# Reading a minibinder's interface, mutation by mutation

The starting design is a helical minibinder of 85 residues that rests its first and third helices against a loop-rich face of S-adenosylmethionine tRNA ribosyltransferase from Micrococcales. Every structure and every verdict on binding here is computed rather than measured.

Target: MSDDTQQTPAAPHSKVDDASIAATIIDLLSQRADTSSICPSDAARAVGGDHWRDLMDDTRRVARRLVAEGRVQITQGGEVVDPTEARGPIRIRWARED

Starting design: QNEYSEEVIEYIKTYKKEFETDLSRVIGKVDSKKYEKLREKFEKRAEELERALKSGKYSKKAIQKLLDEFIKAADKLIDYLESLQ

On the binder's first helix, Tyr11, Thr14 and Tyr15 gather around target Pro89, while Lys17, Glu18 and Thr21 lie along the target loop containing Gly77 and Gly78. On the third helix, Asp75, Ile78, Asp79 and Glu82 surround target Arg91. Each trial mutates the template, meaning the best binder design so far, and is judged against it.

## 1. What does aspartate 79 to asparagine do?

Asp79 forms a salt bridge with target Arg91. The mutant ranks higher and becomes the template. Asn79 hydrogen-bonds to the same arginine, suggesting that a neutral partner suffices with the binder's Asp75 and Glu82 nearby.

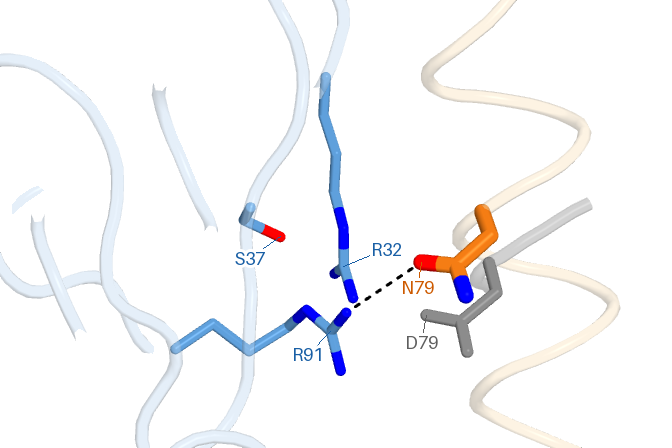
Aspartate 79 (gray) to asparagine (orange), with target Arg32, Ser37 and Arg91 (blue). Here and below, any dashes link polar atoms that lie close in one sampled model; the text goes by what most predictions agree on, which may be fewer bonds.

## 2. How does serine 83 to glutamate fare?

Ser83, late in the third helix, has no stable target contact. The calculation favors the mutation, so it stays. Glu83 only grazes target Ser36; longer-range attraction to the target's arginines might contribute.

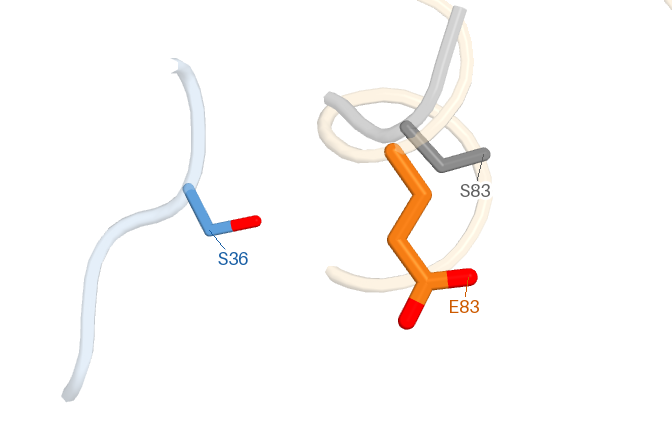
Serine 83 to glutamate, beside target Ser36.

## 3. What about glutamate 10 to glutamine with glutamate 18 to serine?

In the first helix, Glu10 skims target Arg87, Gly88 and Pro89, while Glu18 rests on target Gly77 and hydrogen-bonds to the Gly78 backbone. The modelled interface improves, and both mutations are kept. Gln10 touches just as lightly, and Ser18 bonds to the target's Gly77 backbone. A short side chain may suit this close approach, though neither mutation is tested alone.

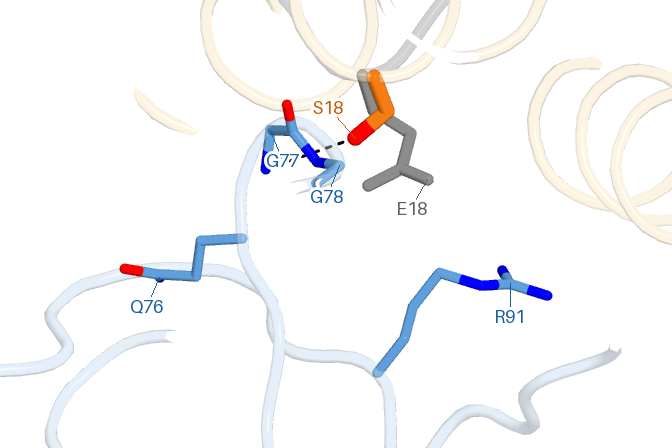
Glutamate 18 to serine, with target Gln76, Gly77 and Gly78.

## 4. What follows from threonine 14 to isoleucine and serine 32 to glutamate?

Thr14 lies against target Gln76 and Pro89; Ser32, in the second helix, has no lasting partner. The pair is predicted to bind more tightly and joins the template. Ile14 keeps the same neighbors, and Glu32 gains none. A greasier side chain plausibly suits the proline ring, but the credit cannot be divided.

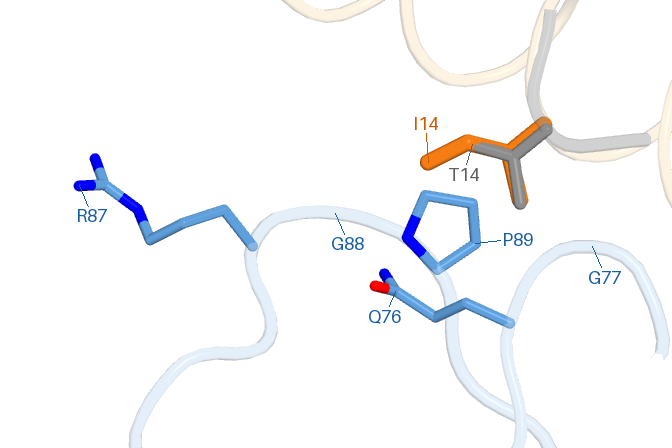
Threonine 14 to isoleucine, with target Gln76 and Pro89.

## 5. How do tyrosine 11 to aspartate and aspartate 75 to phenylalanine fare?

Tyr11 leans on target Pro89. Asp75 makes a salt bridge with target Arg91 but also sits near the like-charged target Asp42. This variant ranks far lower, with no reliable placement on the target. Either mutation could be responsible.

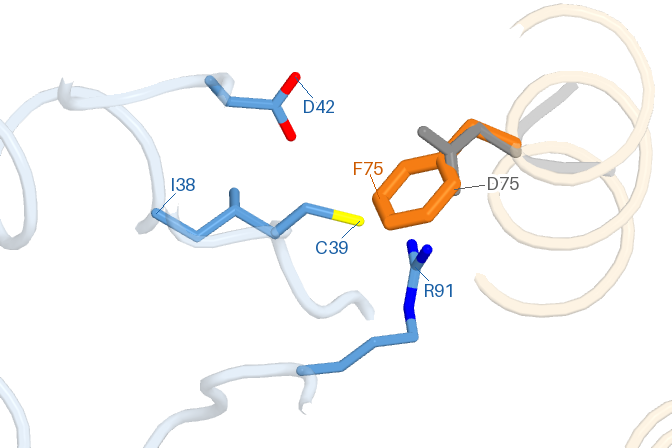
Aspartate 75 to phenylalanine, overlaid on the earlier pose, with target Asp42 and Arg91.

## 6. What does aspartate 75 to phenylalanine do alone?

Asp75 again starts near target Asp42 and Arg91. Its replacement is strongly disfavored by the calculation, and the binding pose is uncertain. Losing the salt bridge, or adding a bulky ring, probably outweighs any relief from repulsion.

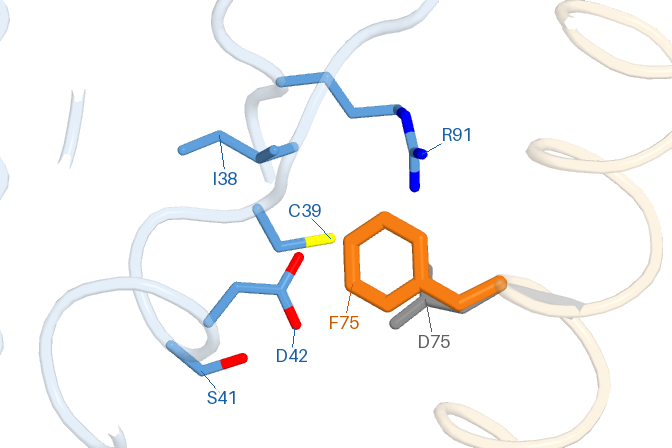
Aspartate 75 to phenylalanine, overlaid on the earlier pose, with target Cys39, Asp42 and Arg91.

## 7. What about tyrosine 15 to asparagine with isoleucine 78 to tryptophan?

Tyr15 touches target Pro89, and Ile78 lies against target Arg91. The pair is expected to hurt badly. No dependable pose emerges, so lost packing at the proline and crowding at the arginine remain guesses.

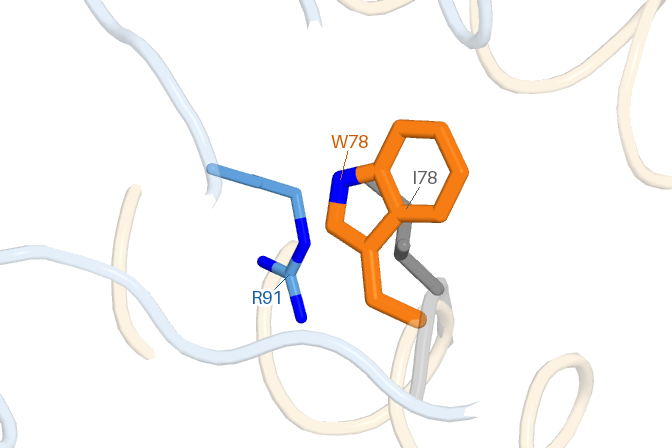
Isoleucine 78 to tryptophan, overlaid on the earlier pose, with target Arg91.

## 8. What comes of changing glutamates 82 and 83 to aspartate?

Glu82 pairs with target Arg91, rests on Ser36 and hydrogen-bonds to Ser37's side chain and backbone, while its own backbone bonds to target Thr35. Glu83 brushes target Thr35 and Ser36. The modelled interface deteriorates sharply.

Asp82 keeps the salt bridge but loses the target's Ser36 and the Ser37 backbone. Asp83 and Asn79 both pick up target Arg32, apparently without compensating. Glutamate's extra reach at 82 may be what matters, although both positions change.

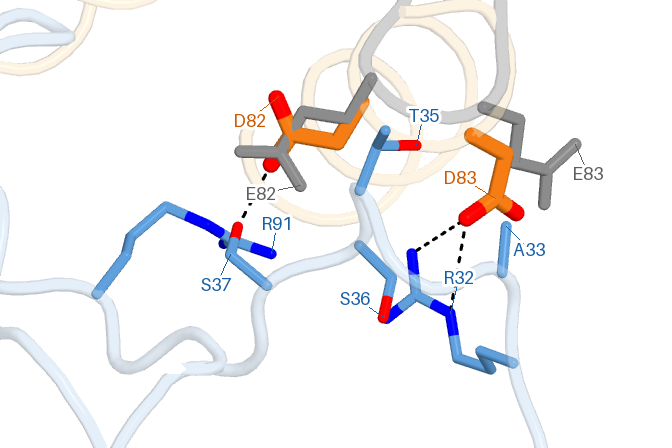
Glutamates 82 and 83 to aspartate, with target Arg32, Ser36, Ser37 and Arg91.

## 9. What does tyrosine 11 to aspartate do alone?

Tyr11 sits against target Pro89. The mutant is predicted to bind far more weakly and cannot be placed with confidence. Aromatic rings pack well on proline, and a small charged group is probably a poor substitute.

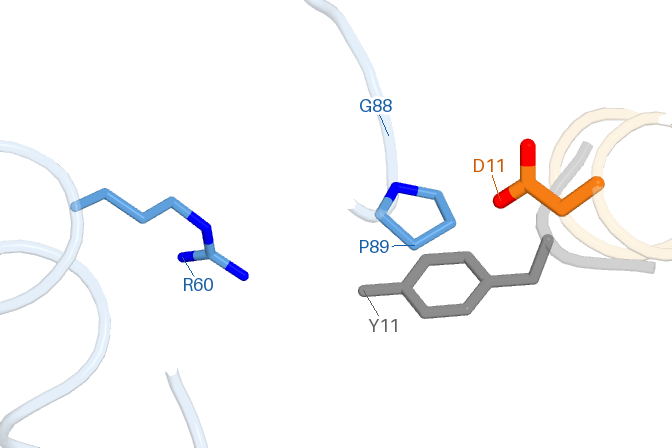
Tyrosine 11 to aspartate, overlaid on the earlier pose, with target Gly88 and Pro89.

## 10. How does arginine 39 to lysine fare?

Arg39, in the second helix, has no persistent target contact. The ranking hardly moves, and the template stands. Lys39 preserves the charge and also stays off the interface, which likely explains the tie.

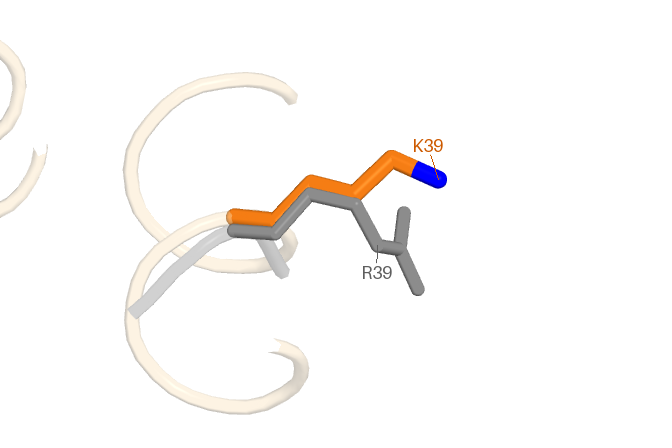
Arginine 39 to lysine, with no target residue near enough to draw.

## 11. What follows from glutamate 82 to histidine?

Glu82 links target Thr35, Ser36 and Ser37 with target Arg91. Histidine ranks far lower and yields no trustworthy pose. A mostly neutral ring presumably cannot reproduce the carboxylate's charge and hydrogen-bond geometry.

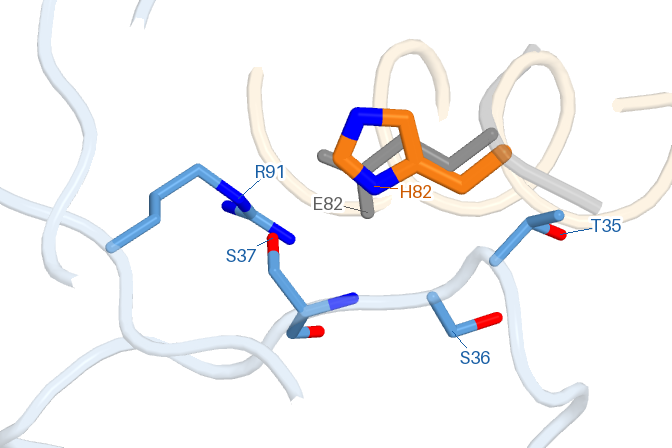
Glutamate 82 to histidine, overlaid on the earlier pose, with target Ser37 and Arg91.

## 12. What about tyrosine 11 to phenylalanine with glutamate 82 to alanine?

Tyr11 meets target Pro89, while Glu82 engages target Arg91 and the Ser37 loop. The calculation strongly disfavors the pair, leaving its placement unresolved. Removing the carboxylate is a likely cause, given the histidine result, so the value of tyrosine's hydroxyl stays unknown.

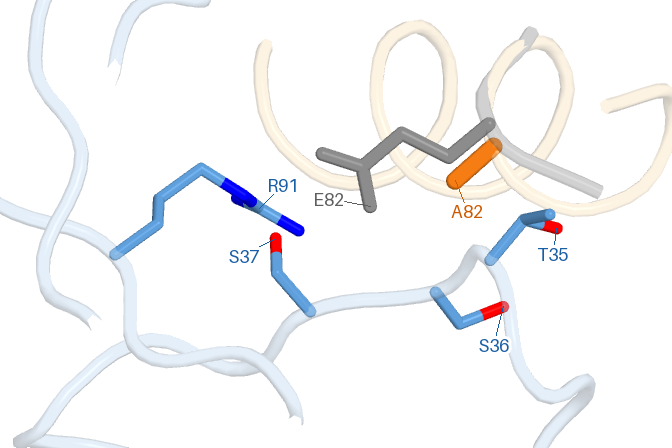
Glutamate 82 to alanine, overlaid on the earlier pose, with target Ser37 and Arg91.

## 13. What does lysine 17 to alanine do?

Lys17 rests against target Gly77. Predicted binding is about the same, and the template keeps lysine. Ala17 scarcely reaches the glycine, suggesting that this contact contributes little.

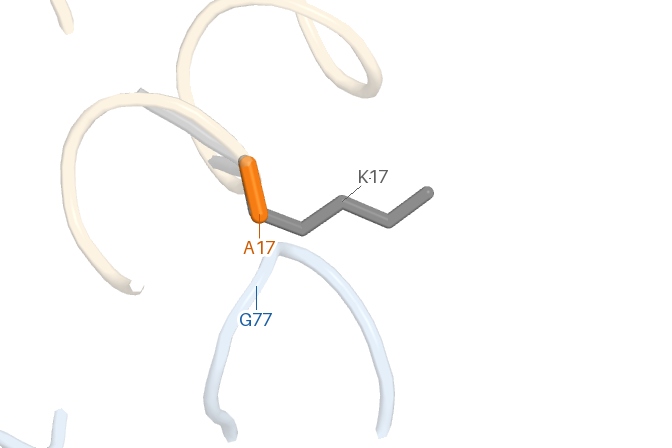
Lysine 17 to alanine, beside target Gly77.

## 14. How do isoleucine 9 to alanine and aspartate 22 to asparagine fare?

Neither first-helix residue has a steady hold on the target. Together the mutations are expected to help, and both are carried forward. Ala9 remains off the interface, Asn22 grazes target Gly78, and Ser18 loses its hydrogen bond to target Gly77. These contacts do not explain the gain.

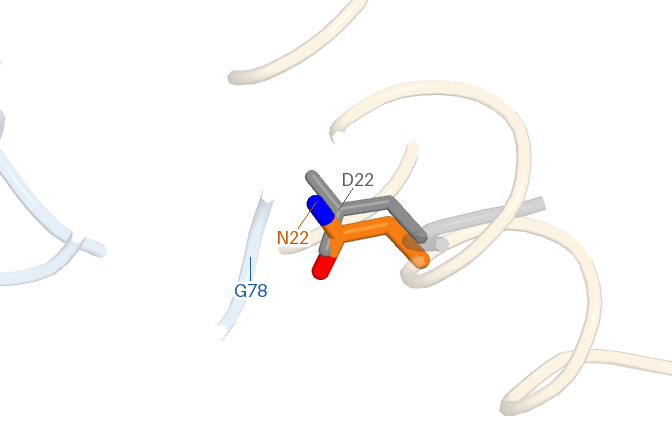
Aspartate 22 to asparagine, beside target Gly78.

## 15. What comes of isoleucine 14 to valine with isoleucine 78 to arginine?

Ile14 contacts target Gln76 and Pro89, and Ile78 contacts target Arg91. The modelled interface deteriorates greatly. Val14 retains its neighbors, but Arg78 puts positive charge beside target Arg91, which loses its bonds to binder Asp75 and Asn79. Binder Asp68's salt bridge to target Arg53 also disappears. Repulsion is the likelier cause, though valine may contribute.

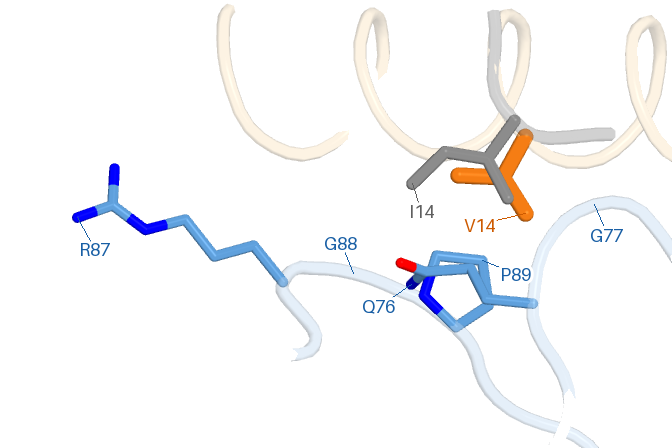
Isoleucine 14 to valine, with target Gln76 and Pro89.

## 16. What about serine 18 to tyrosine with isoleucine 78 to threonine?

Ser18 sits on target Gly77, and Ile78 on target Arg91. The variant is predicted to bind much more weakly. Thr78 still meets the arginine and Tyr18 covers target Gly77 and Gly78, but binder Lys17 and Thr21 lose their hold on that loop. The large ring may push it away, though threonine's share is unknown.

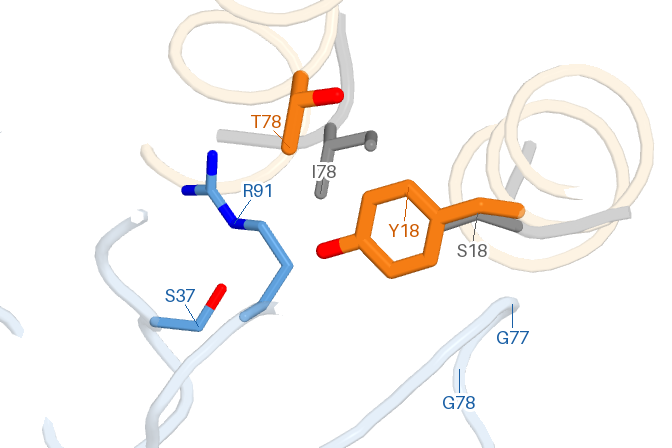
Serine 18 to tyrosine and isoleucine 78 to threonine, with target Gly77, Gly78 and Arg91.

## 17. How do tyrosine 15 to isoleucine and isoleucine 78 to threonine fare?

Tyr15 lies on target Pro89, and Ile78 on target Arg91. The combination ranks lower. Both replacements keep those partners, so the contacts offer no clear explanation; smaller side chains may simply bury less surface.

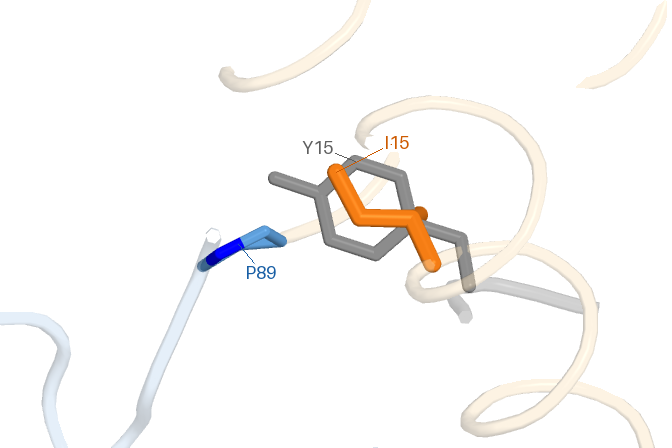
Tyrosine 15 to isoleucine, beside target Pro89.

## 18. What follows from threonine 21 to leucine and aspartate 68 to tryptophan?

Thr21 hydrogen-bonds to the target's Gly77 backbone and touches Gly78; Asp68, in the third helix, pairs with target Arg53. The calculation heavily disfavors this variant. Leu21 rests on target Gly78 and Glu79, and Trp68 on target Arg45, Trp52 and Arg53. Broader packing apparently fails to replace the lost hydrogen bond and salt bridge, whose separate worth is untested.

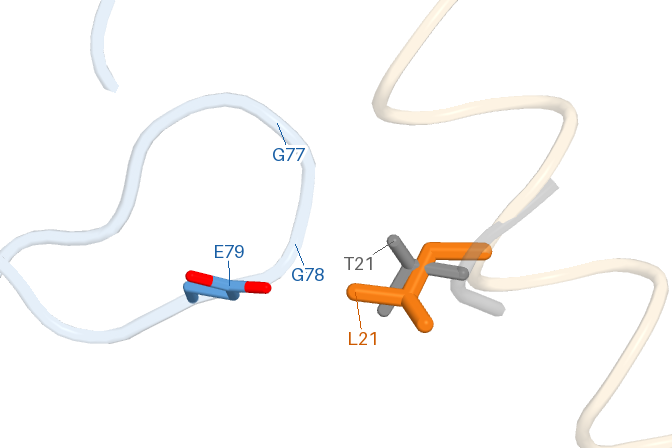
Threonine 21 to leucine, with target Gly77, Gly78 and Glu79.

## 19. What do arginine 25 to lysine and glutamine 64 to methionine do?

Arg25, in the first helix, hydrogen-bonds to the target's Gly78 backbone, and Gln64, in the third, leans on target Arg53. The ranking is essentially unchanged, so the template stays. Lys25 loses that bond and approaches the like-charged target Arg93, while Met64 only brushes target Arg53. The original contacts therefore seem peripheral.

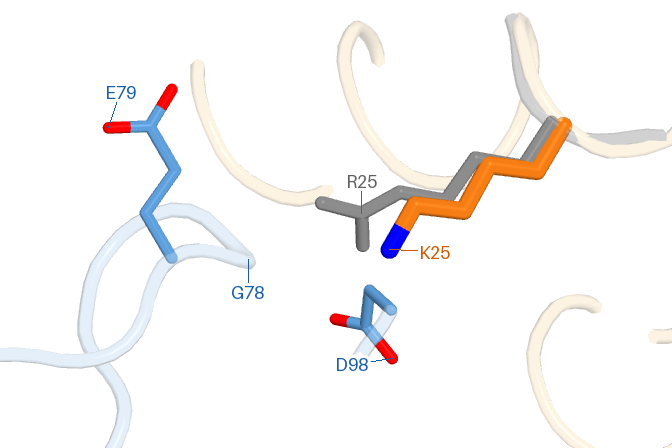
Arginine 25 to lysine, with target Gly78, Glu79 and Asp98.

## The resulting design

The best design is the template from trial 14, which ranks far higher than the start and has a confidently predicted interface. It carries the new residues Ala9, Gln10, Ile14, Ser18, Asn22, Glu32, Asn79 and Glu83.

Final design: QNEYSEEVAQYIKIYKKSFETNLSRVIGKVDEKKYEKLREKFEKRAEELERALKSGKYSKKAIQKLLDEFIKAADKLINYLEELQ

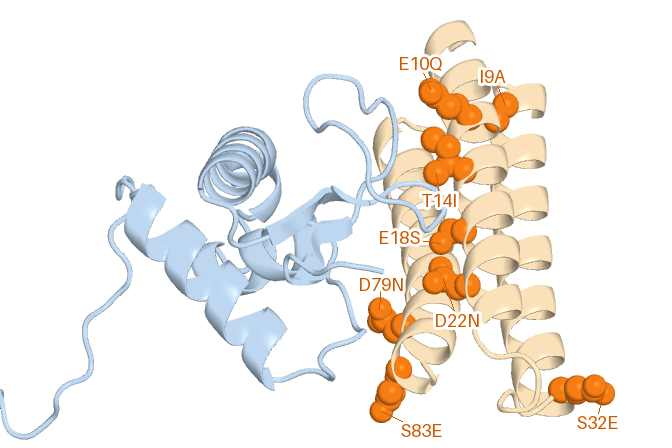
The final complex, with the target pale blue, the binder pale orange and side chains that differ from the start as orange spheres.

## What this target wants from a binder

Around target Arg91, the predictions favor an acid at binder position 75, a moderately sized hydrophobic residue at 78, a neutral hydrogen-bonding amide at 79 and a glutamate at 82, long enough to reach the target's Ser37 backbone too. Around target Pro89, they favor Tyr11 and, on the less direct evidence of paired mutations, Ile14 and Tyr15. Paired trials also point to small polar residues at binder positions 18 and 21 along the target's glycine loop, and to Asp68 opposite target Arg53.

Binder positions 17, 25, 39 and 64 appear to tolerate the substitutions tried. The predictions argue against removing the acids at 75 or 82, trading the ring at 11 for an acid, placing positive charge beside target Arg91, or exchanging short polar contacts for bulk.